The target is an O-spanin from Caudoviricetes, the tailed phages; the sequence shown may be just one domain of it. The site is a helical surface mixing charged side chains with small and hydrophobic ones, and the binder is an antibody Fv.

Target: MVLPPEEHKQPPLPVLPKPQPVRTETVKWQVVQVNGESLFAVTAQGYEALARNLAETIRWAKEASWQLDFYRETRQSAETQGDKK

Starting design: VH: EVQLVESGGGLVQPGGSLRLSCAASGFTFSNYYMHWVRQAPGKGLEWVGAIFPFDGYTNYADSVKGRFTISADTSKNTAYLQMNSLRAEDTAVYYCARGGFFPLFDGFSYWGQGTLVTVSS VL: DIQMTQSPSSLSASVGDRVTITCRASQVISLLLAWYQQKPGKAPKLLIYAADFLQSGVPSRFSGSGSGTDFTLTISSLQPEDFATYYCQQNYGYPYTFGQGTKVEIK

The two are predicted to dock like this:
């Protein structure tokens, strides 16, 4: 007895985990006057915290971009293989 | 042109003291973190510590805390490394390096030529 | 303290080869990692900062990648002047720390 052939299905795209959330450090600002101009200032420690916050923001964007590239390339490959049928 | 020149290296006995200088030019000295990095002969790089010259904010490696002090004189555009209670394992070429204006994010883009400290009986 | 582990400790390669050096941090350092080149008797030279930003004046055959804990320096086509020791360095948290170095030698 011959079983009917199974339908050929493309495998589902993997679900990648979201990039780890950006958790920012609190930055304290103060207003100072220099030559009649108001400036918004931070301490050296505050400036280091700003740098870490920026690094995290860029990291998240890069990881999200890698995942987007993965999905776009994987879908393009699956569509190309399907078209060749 | 940014330049950093270390001086003050030499031979010293264990337990002795030595002060290194890093003379800086070509930039606004008080606005940049200054770093000390050392390299024992035939070994890799070890960060020693840093100072922000404007306000004297410092940090140190654990291996030198309590023995080494970093300071800066903004009127002379010079950073200093005061080394006390020296040990044989402190033998190294000592470099000063300038951090970036955007701290942590920028690397150490300028380095001095290094000055040799030898701690030996 | 954040430990930085480089791999390999040394490698031999020919001019024109693609060379890859890896660096792993003992904890997450975001993208706050720099790569340095050092030749004997000379001070280190900054190549890459913030994981993948090329320092001004550094040839485009050098590139960096990675984030979090795993980072890579790539030399796309090794040149005679690239035989040196390479160090990674985290600057996410004090004390800053370097990897142990990777010596790239002529084959």

All structures here are computed, and every verdict on binding is a prediction from a modeled interface, not a measurement. Numbering runs sequentially along each chain, not by an antibody scheme. H: and L: mark the binder's heavy and light chains, and unprefixed residues belong to the target, whose site spans A44 to W66. Each candidate is built on the incumbent, the best design so far.

The first candidate, H:Y33N, replaces a CDR-H1 tyrosine that lies against E48 and hydrogen-bonds to it. The predicted interface is worse than the incumbent's. No reliable pose emerges, but asparagine is probably too short to supply the same bond and packing.

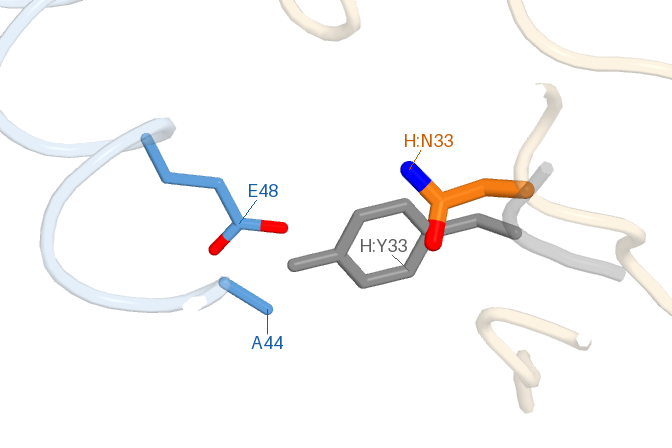
H:Y33N near A44 and E48, with the old side chain gray, the new one orange and target residues blue. Dashes in these pictures mark polar contacts in a single prediction; the text goes by what most predictions agree on, which may be fewer bonds.

L:L31H changes a CDR-L1 leucine resting on A55, I58 and R59. Predicted binding deteriorates. The placement is uncertain; a polar ring may suit this largely aliphatic patch poorly.

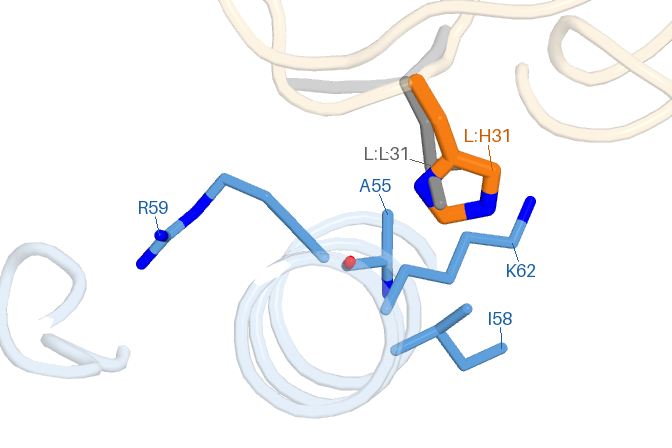
L:L31H with A55, I58, R59 and K62.

In H:Y57L + L:S30Q, the CDR-H2 tyrosine covers A44, Q45 and E48 and hydrogen-bonds to E48. The CDR-L1 serine sits against E56, bonding to it and to the backbone of A55. Predicted affinity worsens, with no dependable pose. Both edits remove a bonding hydroxyl, so either could be responsible.

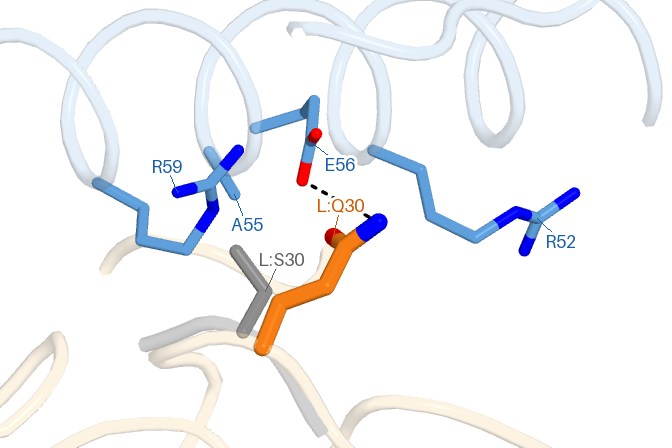
L:S30Q with R52, A55, E56 and R59.

H:Y33H + L:L31F alters the tyrosine bonded to E48 and the leucine on A55, I58 and R59. The modeled interface falls below the incumbent's, and the complex is poorly defined. Histidine may not reach E48, or phenylalanine may crowd the helix.

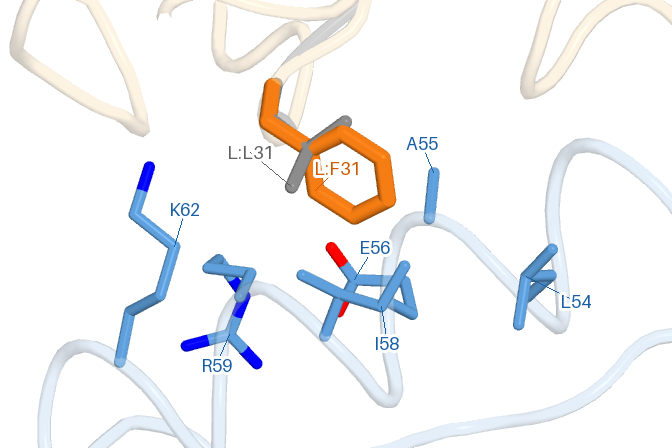
L:L31F, laid onto the earlier design's pose, with A55, I58, R59 and neighbors.

H:Y57F + L:L31M edits the other heavy-chain tyrosine bonded to E48, along with the same leucine. Binding is predicted to weaken, again without a trustworthy pose. Although both edits are conservative, phenylalanine lacks the hydroxyl and methionine is longer and more flexible; their effects cannot be separated.

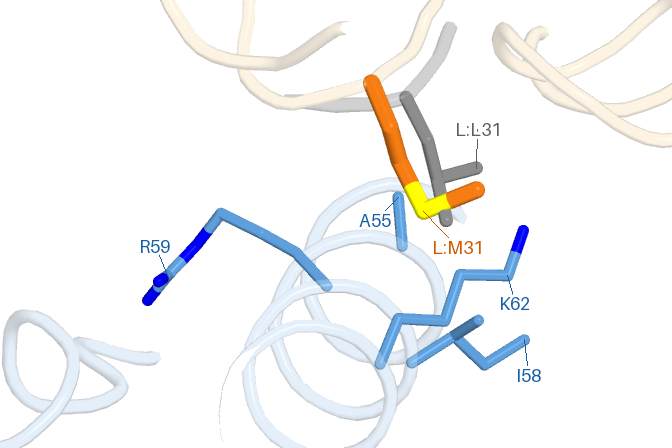
L:L31M with A55, I58, R59 and K62.

H:L104I swaps a CDR-H3 leucine that touches E48, A51 and R52. Predicted affinity holds about level, and the incumbent stays. Isoleucine keeps E48 and R52 but loses A51, suggesting some tolerance in aliphatic shape here.

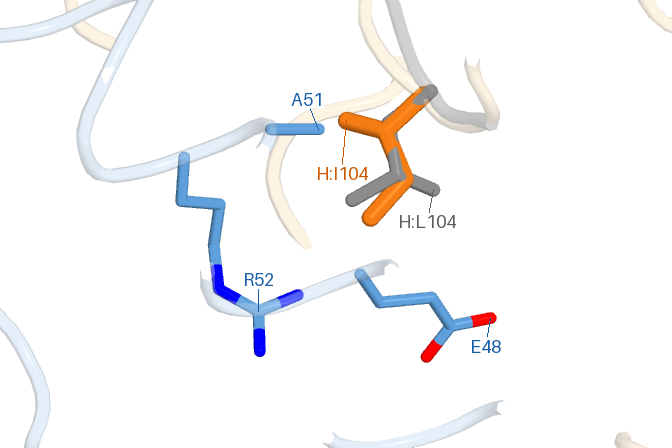
H:L104I with E48, A51 and R52.

L:S30R replaces the serine bonded to E56 and the A55 backbone. The predicted interface is worse than the incumbent's. Arginine might seem a natural partner for E56, yet no convincing pose results. A long side chain probably cannot reproduce serine's close-range bonds, and R59 nearby may repel it.

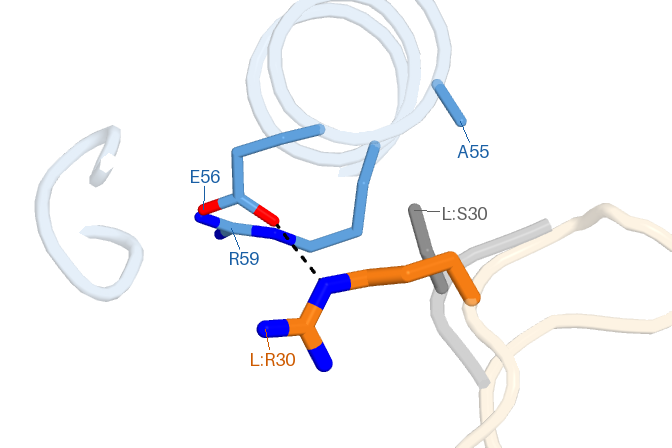
L:S30R with A55, E56 and R59.

H:D55S changes a CDR-H2 aspartate that only grazes A44. Predicted binding improves, and this candidate becomes the incumbent. Serine makes no lasting target contact, so contacts do not explain the gain. Removing a negative charge near the acidic E48 end of the site is one possibility.

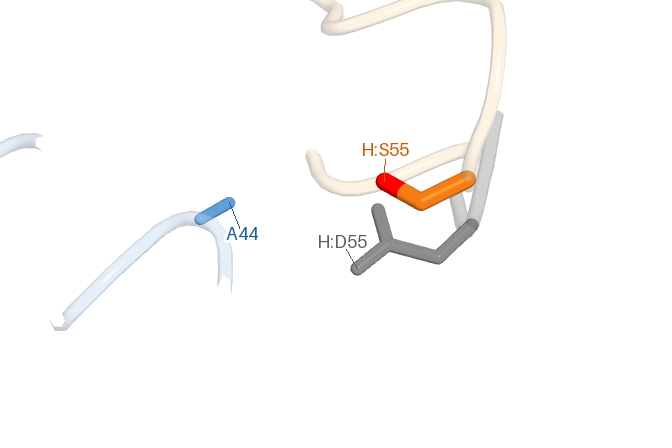
H:D55S beside A44.

In H:F105P + L:Y94R, the CDR-H3 phenylalanine now spans A51, L54, A55 and I58, while the CDR-L3 tyrosine packs and hydrogen-bonds with E48. Affinity is predicted to drop. Arginine forms a salt bridge with E48, but proline reaches only A51, and H:Y57 loses its hold on E48. Neighbors adjust, with H:L104 reaching I58 and H:F102 gaining a backbone bond to Y47 while leaving A51. These gains apparently cannot offset the lost aromatic contacts.

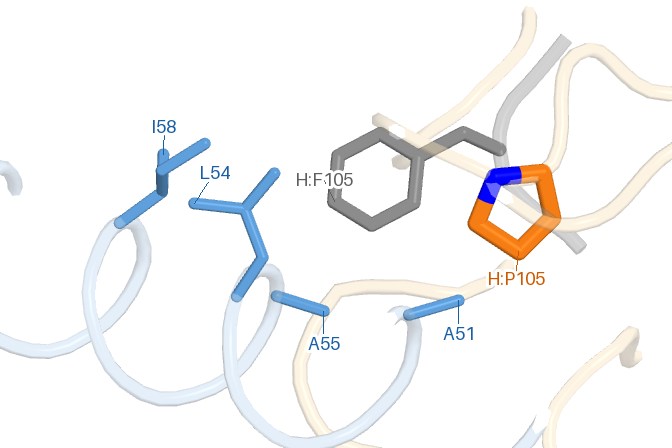
H:F105P with A51, L54, A55 and I58.

H:F105D + L:Y94K replaces the same two aromatics, one on the hydrophobic patch and one on E48. The modeled interface is poorer than the incumbent's. Lysine pairs with E48, aspartate makes no stable contact, and again H:Y57 leaves E48 while H:L104 reaches I58. Uncovering the patch is a plausible cost, as is a cation at L:94 displacing H:Y57.

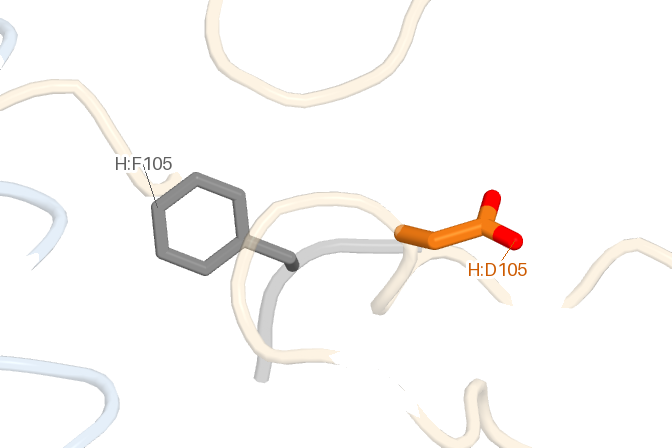
H:F105D, with the old binder laid onto the new pose and no target residue close enough to draw.

H:Y57R + H:F105S changes the tyrosine over A44, Q45 and E48 and the phenylalanine over A51, L54, A55 and I58. Predicted binding deteriorates sharply. No credible pose remains, perhaps because two separate aromatic anchors disappear together.

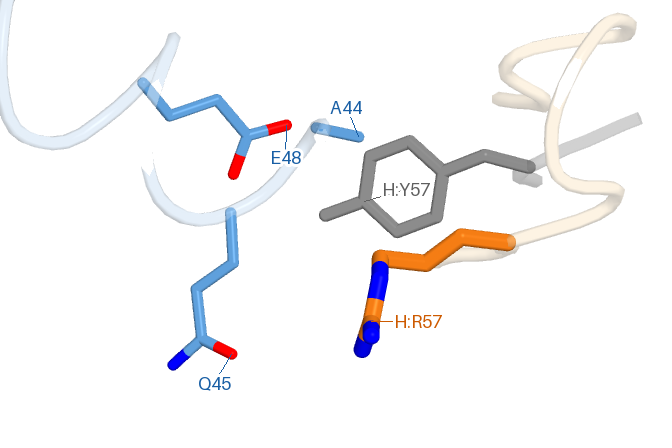
H:Y57R with A44, Q45 and E48.

L:V28S + L:Y92W pairs a CDR-L1 valine that has no regular target contact with a CDR-L3 tyrosine lying against R52. Predicted affinity improves, and both edits join the incumbent. Serine stays off the target, while tryptophan covers both R52 and E56; H:F102 slips off A51. The broader ring is the likelier contributor, though neither edit is tested alone.

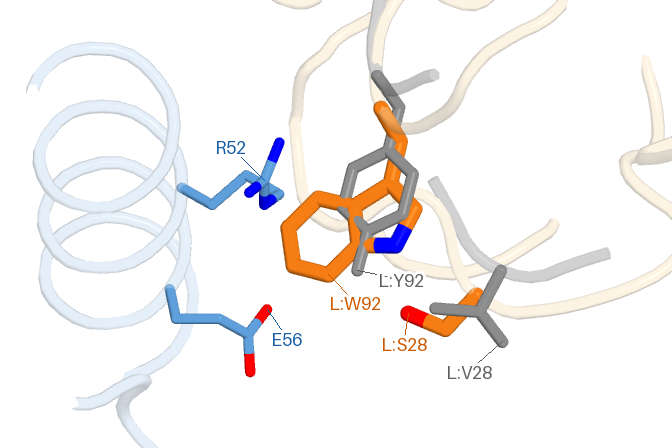
L:V28S + L:Y92W with R52 and E56.

L:D52A + L:W92Y edits the CDR-L2 aspartate salt-bridged to K62 and the tryptophan on R52 and E56. The predicted interface is far worse than the incumbent's, and no pose is well supported. Earlier designs dock with tyrosine at L:92, so suspicion falls on the lost salt bridge, although the smaller ring may add to the cost.

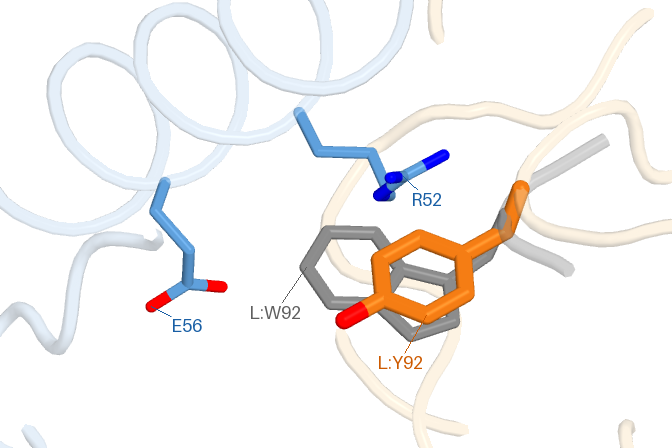
L:W92Y with R52 and E56.

L:L31I + L:F53D changes the leucine, which in the incumbent touches I58 and R59, and a CDR-L2 phenylalanine that just brushes K62. Predicted binding improves, and both edits are kept. Isoleucine holds I58 and R59 and regains A55, so its compact branched shape may fit better. Aspartate has no persistent contact but could complement the positive charge around K62. The credit cannot be divided.

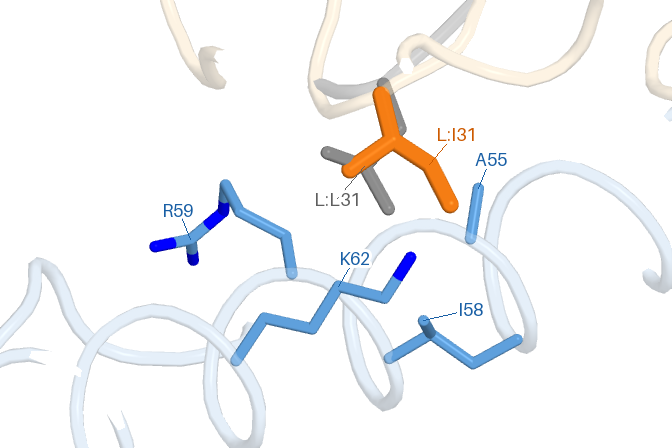
L:L31I with A55, I58, R59 and K62.

H:P103F + L:S30Y replaces a CDR-H3 proline against Y47 and the serine bonded to A55 and E56. Predicted affinity falls steeply, and the pose is unresolved. Both rings may crowd close contacts, and losing proline could also loosen the loop.

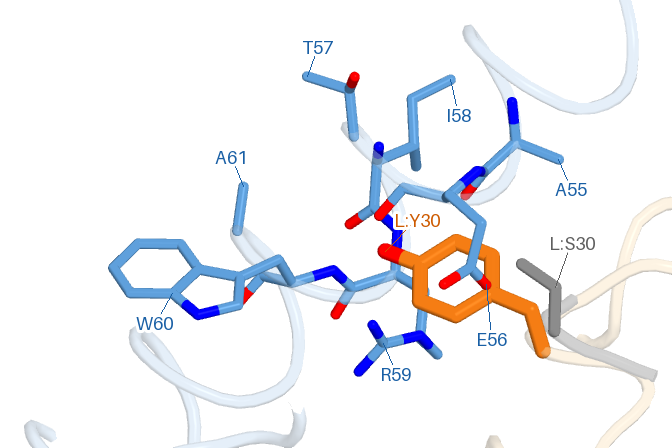
L:S30Y, laid onto the earlier design's pose, with the target stretch from A55 to A61.

The best design carries H:D55S + L:V28S + L:L31I + L:F53D + L:Y92W. It is predicted to bind far better than the start, with moderate confidence in the modeled interface.

Final design: VH: EVQLVESGGGLVQPGGSLRLSCAASGFTFSNYYMHWVRQAPGKGLEWVGAIFPFSGYTNYADSVKGRFTISADTSKNTAYLQMNSLRAEDTAVYYCARGGFFPLFDGFSYWGQGTLVTVSS VL: DIQMTQSPSSLSASVGDRVTITCRASQSISILLAWYQQKPGKAPKLLIYAADDLQSGVPSRFSGSGSGTDFTLTISSLQPEDFATYYCQQNWGYPYTFGQGTKVEIK

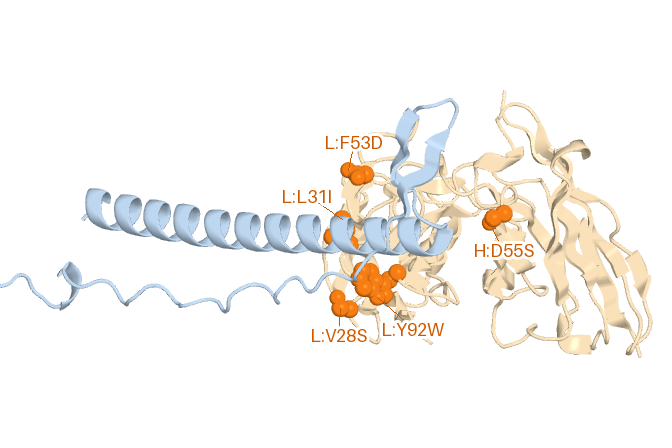
The final complex, with the target pale blue, the binder pale orange and side chains that differ from the start as orange spheres.

The predictions favor tyrosines at H:33, H:57 and L:94 converging on E48, and a hydrophobic CDR-H3 along Y47, A51, L54 and I58, with H:F102, H:P103, H:F105 and leucine or isoleucine at H:104. On the light chain, they favor a small hydroxyl at L:30 for E56 and the A55 backbone, a branched aliphatic at L:31 for A55, I58 and R59, and a broad aromatic at L:92 for R52 and E56. L:D52 pairs with K62, and framework L:S67 extends the modeled interface to E63 and W66. Peripheral positions such as H:55 offer room for change.

The predictions argue against enlarging L:S30, putting rings at L:31, stripping away the aromatic anchors or removing the charge at L:52, though much of this evidence comes from paired edits. Neither candidate that gains a salt bridge to E48 while giving up aromatic packing is predicted to come out ahead.